User: The target is three prime repair exonuclease 1 from Bactrocera.

Target sequence: MSKTENRRIGSFVVLDLETSTYDGNLRNLSIMELTMYGFPAKDLQTDPIRVTRTSEMCVPPPSPNLNKLTLIINPRRVIYPKSTDSTGLDNNMLENESHFDENCACLIVNFLNRLPQPVCLVAHNGDRHDFLIVKNMFNKLSMKLPNNIHFVDSLHAFRRIDFDPTFQTRPNGKYTPKGVYM

Starting binder: ESDLAARFEYLKQYRRKFDDDDGSSGVSSSEFLLQFFRALLQFLLAWANDDDDDDDVLEILRDVFGIDDDDDDD

Every structure and binding outcome here is computed, not measured. What happens on mutating the binder's leucine 44 to phenylalanine and aspartate 72 to glutamate? Neither holds a steady target contact.

Model: Predicted affinity is about the same, so the starting binder remains the template for further mutations. Phe44 reaches target Ala157 and Ile161 without evident benefit, and Glu72 finds no partner.

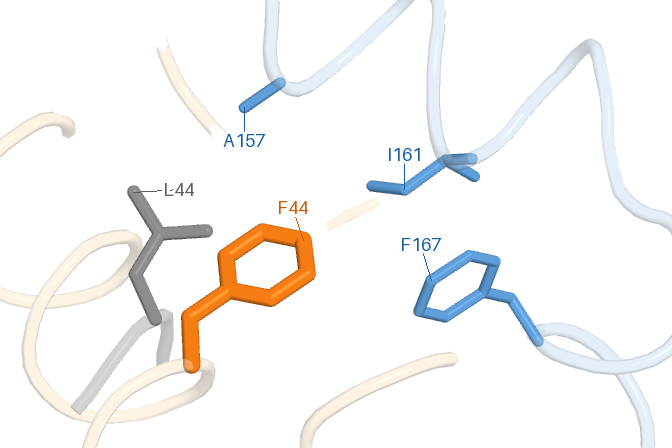
Leucine 44 to phenylalanine near Ala157 and Ile161, with the old side chain gray, the new one orange and target residues blue. Dashes in these pictures mark polar contacts in a single prediction; the description keeps to bonds found in a majority of the models.

User: What about alanine 6 to glycine and aspartate 72 to histidine? Only Ala6 touches the target, grazing Val51.

Model: There is no clear predicted change, and the template stays. The variant cannot be placed reliably, so its contacts are unknown.

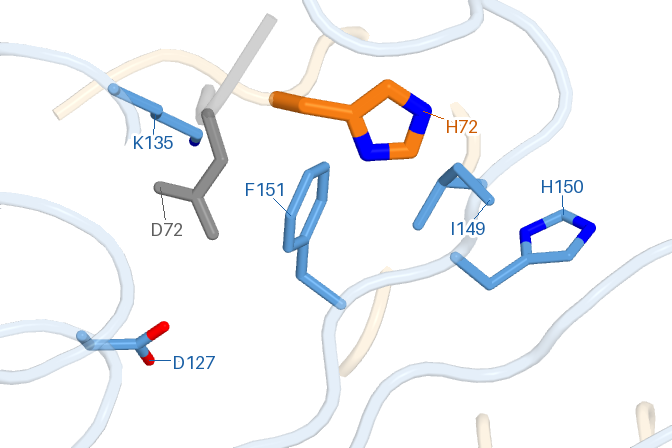
Aspartate 72 to histidine, with target Asp127, Lys135 and His150.

User: And leucine 41 to proline with leucine 58 to isoleucine? Leu41 meets target Phe12 and Leu44; Leu58 meets Arg7, Ile9 and His150.

Model: The pair is computed to be unfavorable and is dropped. Its placement is uncertain, but proline plausibly disrupts the binder's second helix.

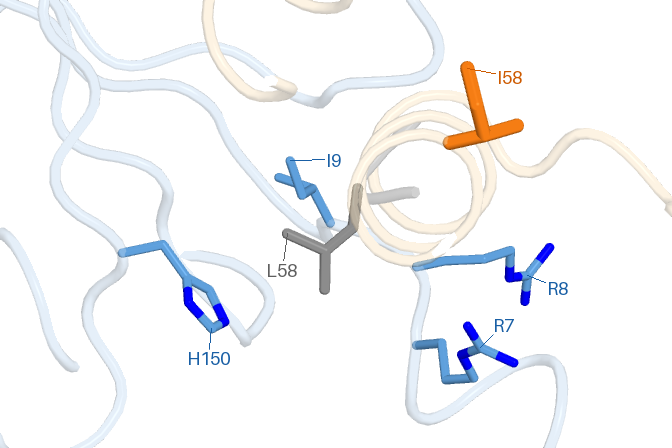
Leucine 58 to isoleucine, overlaid on the template's pose, with target Arg7, Ile9 and His150.

User: How about lysine 12 to methionine and phenylalanine 65 to leucine? Lys12 has no lasting contact, while Phe65 lies against target Val152 and Ala157.

Model: Predicted affinity is higher, making this the template. The binder shifts, Met12 meets target Phe158, and Leu65 keeps both neighbors. Added nonpolar contact may help, though either mutation could be responsible.

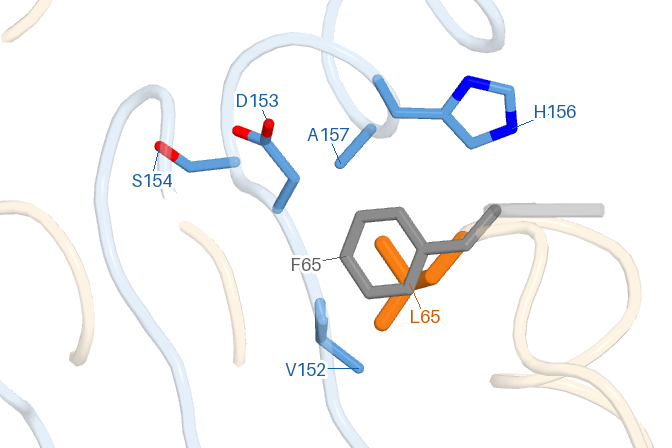
Phenylalanine 65 to leucine, with target Val152 and Ala157.

User: What of phenylalanine 36 to aspartate and glutamate 59 to asparagine? Phe36 rests on target Phe158; Glu59 has no regular partner.

Model: They bring a predicted loss and are discarded. No dependable pose emerges, but a charge probably suits that hydrophobic spot poorly.

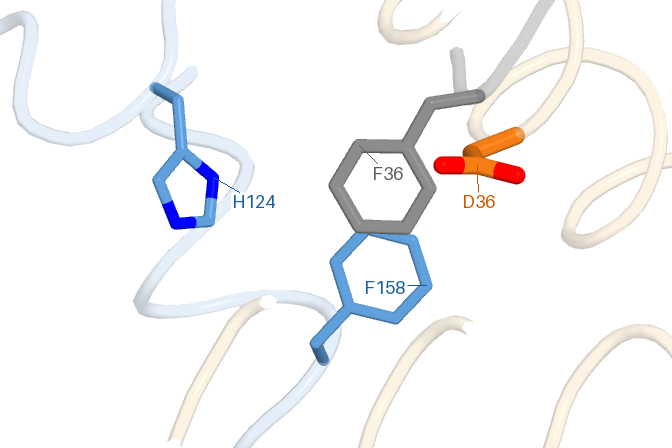
Phenylalanine 36 to aspartate, with target His124 and Phe158.

User: Take tyrosine 10 to glutamine, arginine 16 to glutamate and leucine 58 to glutamine. Tyr10 contacts target Ile49, Val51, Met57 and Cys58; Leu58 contacts Arg8, Ile9 and His150; Arg16 is free.

Model: Predicted affinity barely moves, so the template stands. Gln10 retains target Ile49 and Val51, Gln58 only skims the surface, and Glu16 stays free. The lost contacts seem dispensable, or are offset as the binder repositions.

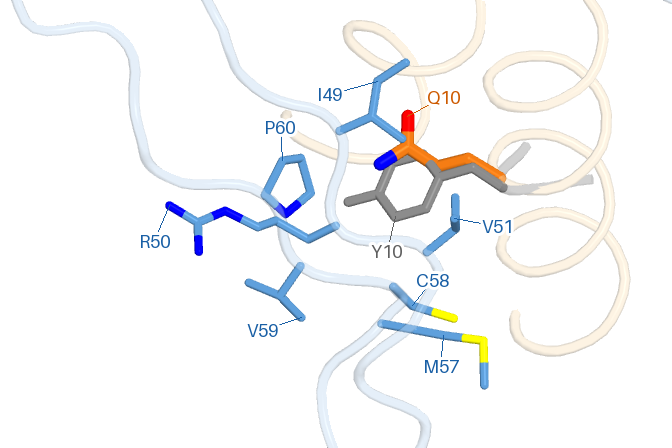
Tyrosine 10 to glutamine, with target Ile49, Val51, Met57 and Cys58.

User: And leucine 4 to phenylalanine with valine 64 to glutamate? Leu4 brushes target Phe167, and Val64 brushes Ala157 and Arg160.

Model: Predicted affinity is lower, and neither is kept. Phe4 still only brushes the target, while Glu64 forms a salt bridge with target Arg160. Perhaps that cannot repay the cost of placing a charge beside a nonpolar patch.

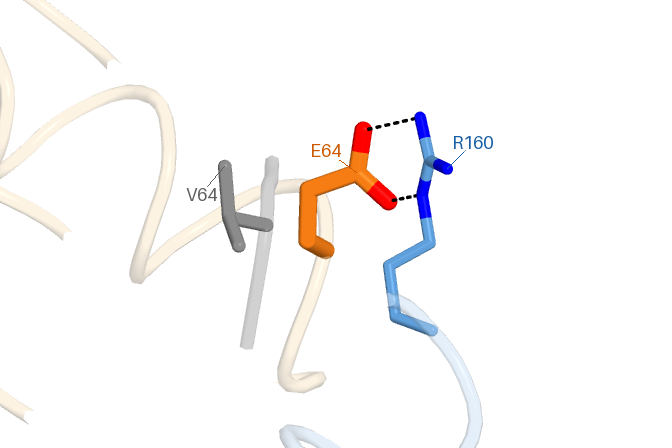
Valine 64 to glutamate, with target Arg160.

User: What about aspartate 51 to glutamine and leucine 58 to methionine? Asp51 lacks a stable partner; Leu58 sits against target Arg8, Ile9 and His150.

Model: This is computed to be favorable and becomes the template. Gln51 remains unengaged, while Met58 meets target Glu5 in a shifted pose. Methionine's flexibility or the removed negative charge might help; the contacts don't settle it.

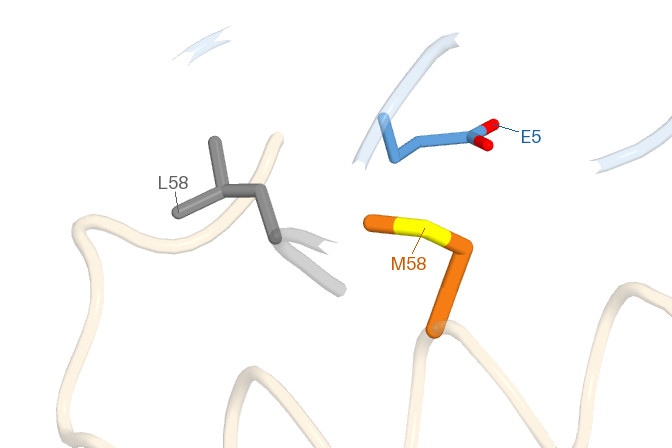
Leucine 58 to methionine, with the earlier binder overlaid on the new pose and target Glu5.

User: How does phenylalanine 43 to leucine fare with aspartate 54 to glutamate? Only Phe43 engages the target, at Ile161 and Phe167.

Model: The result is a predicted loss, leaving the template unchanged. Leu43 loses both partners and just grazes target Ile49, while Glu54 stays free. Bridging that patch probably takes the larger ring.

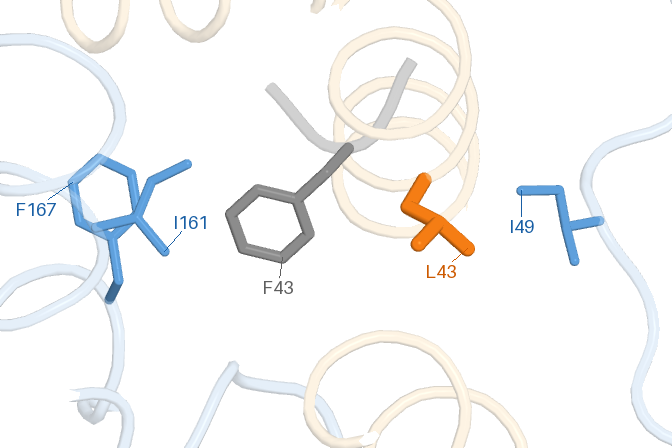
Phenylalanine 43 to leucine, with target Ile49, Ile161 and Phe167.

User: And leucine 34 to isoleucine with aspartate 54 to alanine? Leu34 touches target Tyr37, Phe39 and Leu66, and Asp54 nothing steadily.

Model: The pair is computed to be roughly neutral and isn't adopted. Ile34 keeps only target Tyr37, and Ala54 has no partner. Binder Leu41 picks up target Phe39, possibly compensating.

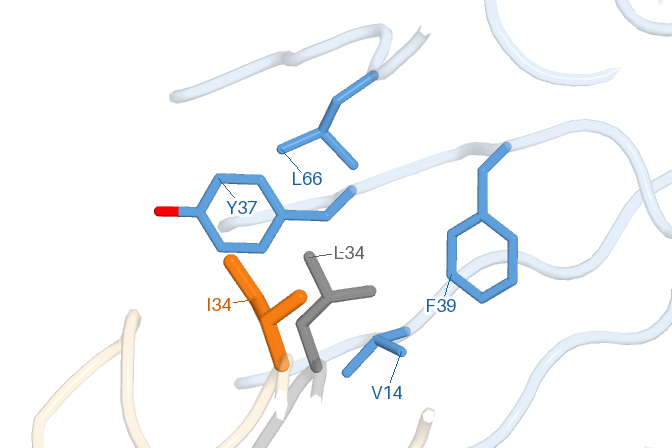
Leucine 34 to isoleucine, with target Tyr37, Phe39 and Leu66.

User: What about phenylalanine 8 to leucine and leucine 65 to isoleucine? They lie on target Phe167 and Val152, respectively.

Model: Predicted affinity is lower, so the template holds. Ile65 keeps target Val152 and adds Ala157, but Leu8 hardly reaches Ile161 or Phe167. Lost aromatic packing is a plausible cause.

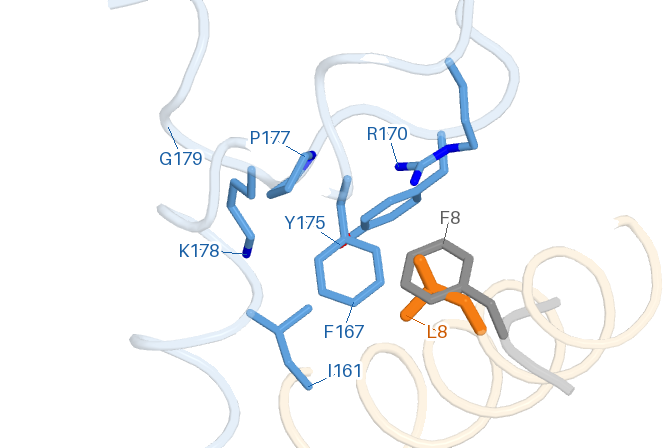
Phenylalanine 8 to leucine, with target Ile161 and Phe167.

User: Consider methionine 12 to tryptophan and valine 64 to glutamine. Met12 now skims target Phe158, while Val64 sits against Ala157 and Arg160.

Model: The predicted loss is large, and both are set aside. Without a trustworthy pose the cause is unclear, though tryptophan may crowd the interface, and both polar replacements for Val64 appear in losing variants.

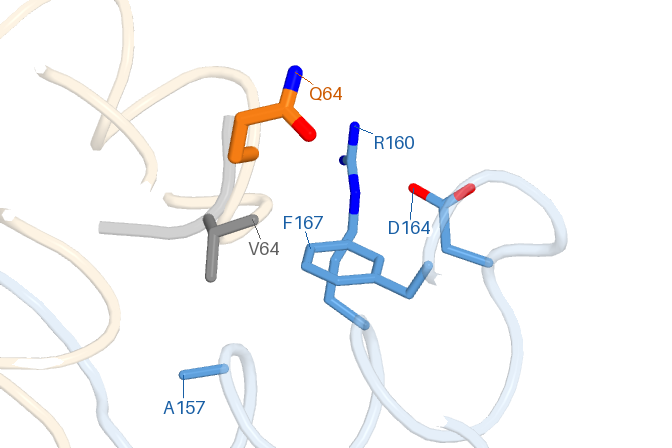
Valine 64 to glutamine, with target Ala157 and Arg160.

User: What if phenylalanine 8 to leucine accompanies leucine 40 to tyrosine? Phe8 contacts target Phe167; Leu40 contacts Ser154, Ala157 and Phe158.

Model: That is computed to be unfavorable and goes no further. Tyr40 meets target Ala157, Ile161 and Phe167 in an altered pose, and Leu8 again makes only glancing contact. Suspicion falls on Leu8, though it never appears alone.

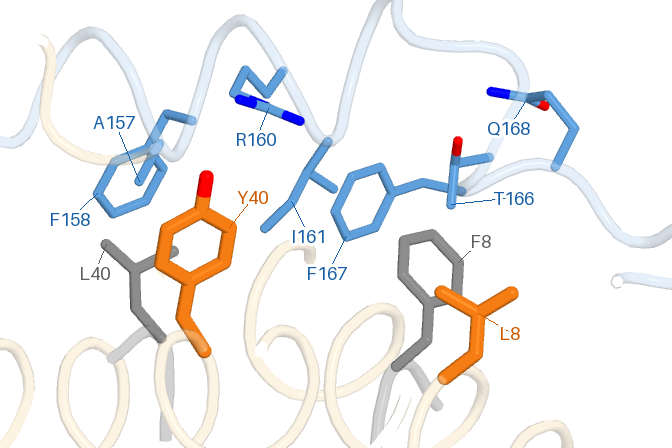
Leucine 40 to tyrosine and phenylalanine 8 to leucine, with target Ala157, Phe158, Ile161 and Phe167.

User: And serine 2 to threonine with leucine 34 to tyrosine? Ser2 is unengaged; Leu34 touches target Tyr37, Phe39 and Leu66.

Model: A predicted gain makes this the template. Tyr34 keeps those neighbors, adds target Pro62 and hydrogen-bonds to the Ser63 backbone. Thr2 stays unengaged, so the ring's longer reach and its hydroxyl are the likelier explanation.

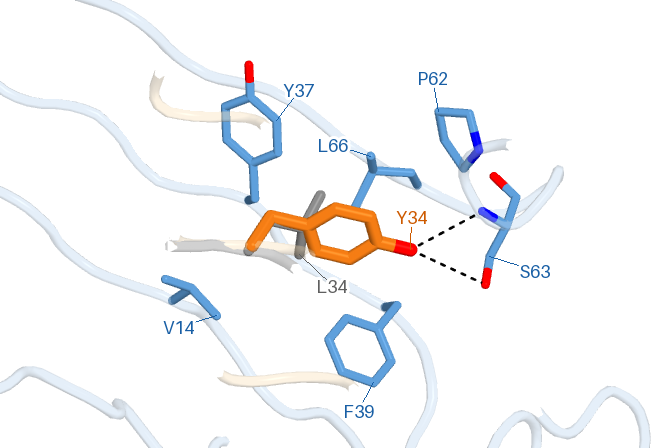
Leucine 34 to tyrosine, with target Tyr37, Phe39, Pro62, Ser63 and Leu66.

User: How about serine 25 to asparagine and leucine 44 to isoleucine? Only Leu44 has a steady partner, target Ile161.

Model: Predicted affinity is higher, and both carry forward. Asn25 is free and Ile44 keeps the same partner. As the pose adjusts, binder Phe8 and Leu11 also reach target Ile161, so any benefit may be indirect.

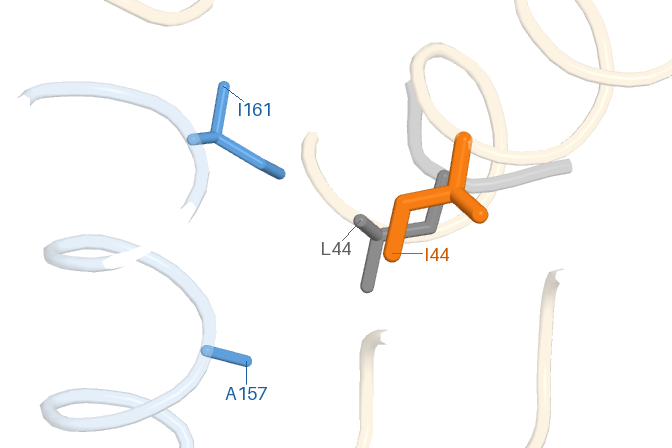
Leucine 44 to isoleucine, with target Ala157 and Ile161.

User: What of serine 28 to leucine, serine 29 to valine and glutamine 42 to leucine? Ser28 grazes target Tyr37, Ser29 hydrogen-bonds to Asp16, and Gln42 to the backbone of Leu44 and Ile49.

Model: Predicted affinity is far lower, so the template stays. Leu28 skims target Asp16, Val29 disengages, and Leu42 merely brushes Pro60. These nonpolar side chains cannot replace the hydrogen bonds, which likely explains the loss.

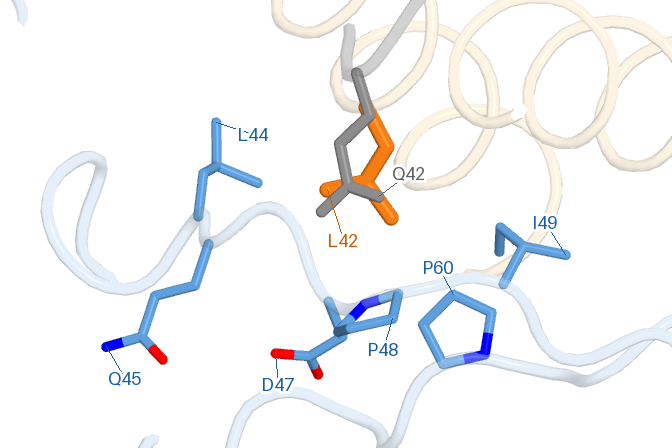
Glutamine 42 to leucine, with target Leu44, Asp47, Ile49 and Pro60.

User: And tyrosine 14 to methionine, leucine 41 to alanine and arginine 62 to glutamate? Tyr14 meets target Met57, and Leu41 meets Phe12, Phe39 and Leu44. Arg62 bonds to the target's Arg7 backbone, close to its positive side chain.

Model: Together they are computed to be favorable and form the new template. Met14 keeps target Met57, and Ala41 only Leu44. Glu62 lies against target Arg8 and Ile9, hydrogen-bonding to the latter's backbone. Relieved charge repulsion may contribute, and helix-friendly alanine seems tolerated where proline perhaps is not.

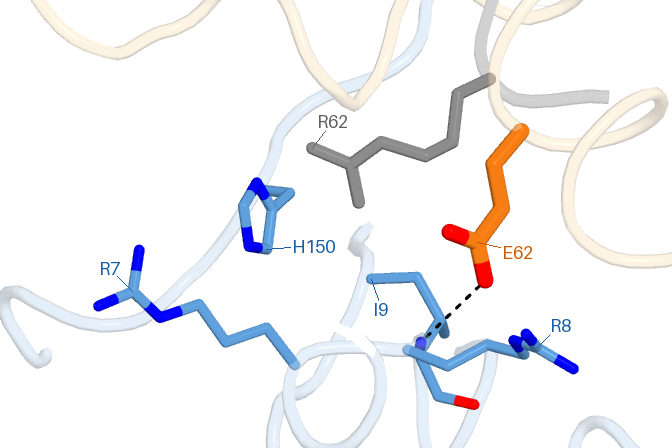
Arginine 62 to glutamate, with target Arg7, Arg8 and Ile9.

User: What about leucine 4 to isoleucine and glutamine 13 to glutamate? They touch target Thr169 and Met57, respectively.

Model: Predicted affinity is essentially level, and the template is retained. Ile4 loses its contact while Glu13 keeps its own, suggesting these edge positions tolerate such swaps.

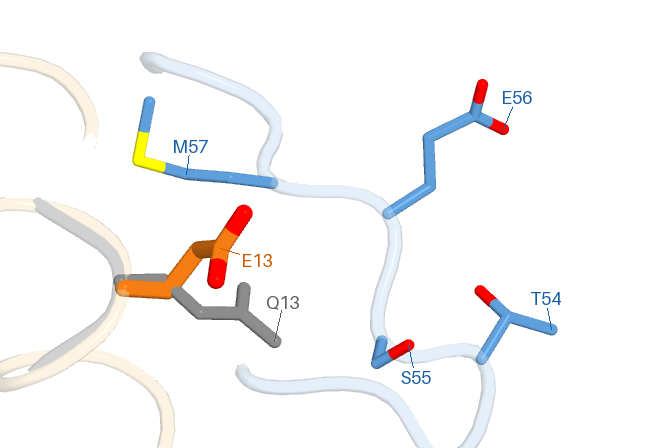
Glutamine 13 to glutamate, with target Glu56 and Met57.

User: Which design is best overall, and what does this target want?

Model: The template that introduces Met14, Ala41 and Glu62 is best, with a confidently modelled interface and far higher predicted affinity than the start.

Final binder: ETDLAARFEYLMQMRRKFDDDDGSNGVSSSEFLYQFFRALAQFILAWANDQDDDDDVMEILEDVLGIDDDDDDD

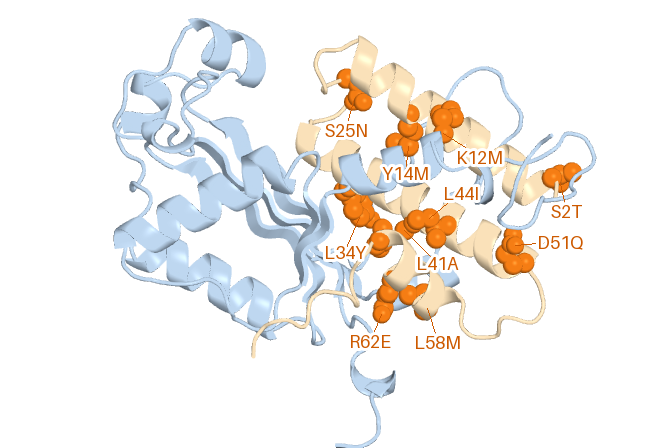
The final complex, with the target pale blue, the binder pale orange and side chains differing from the start as orange spheres.

Although the mutations always come in groups, the predictions favor a hydrophobic second helix. Binder Phe36, Leu40, Phe43 and Ile44 cover the target's patch of Phe158, Ile161 and Phe167, while Tyr34 and Phe37 meet Val14 and Phe39. On the flanking helices, they favor methionine at 12 and 58, leucine at 65 against target Val152, and phenylalanine at 8, despite its lack of steady contact in the final model.

They also favor polar anchors: binder Ser29 at target Asp16, Gln42 at the backbone from Leu44 to Ile49, and glutamate at 62 beside the target's arginines. They disfavor making those anchors nonpolar, shrinking the rings at 8 or 43, and introducing aspartate at 36, proline at 41 or polar side chains at 64.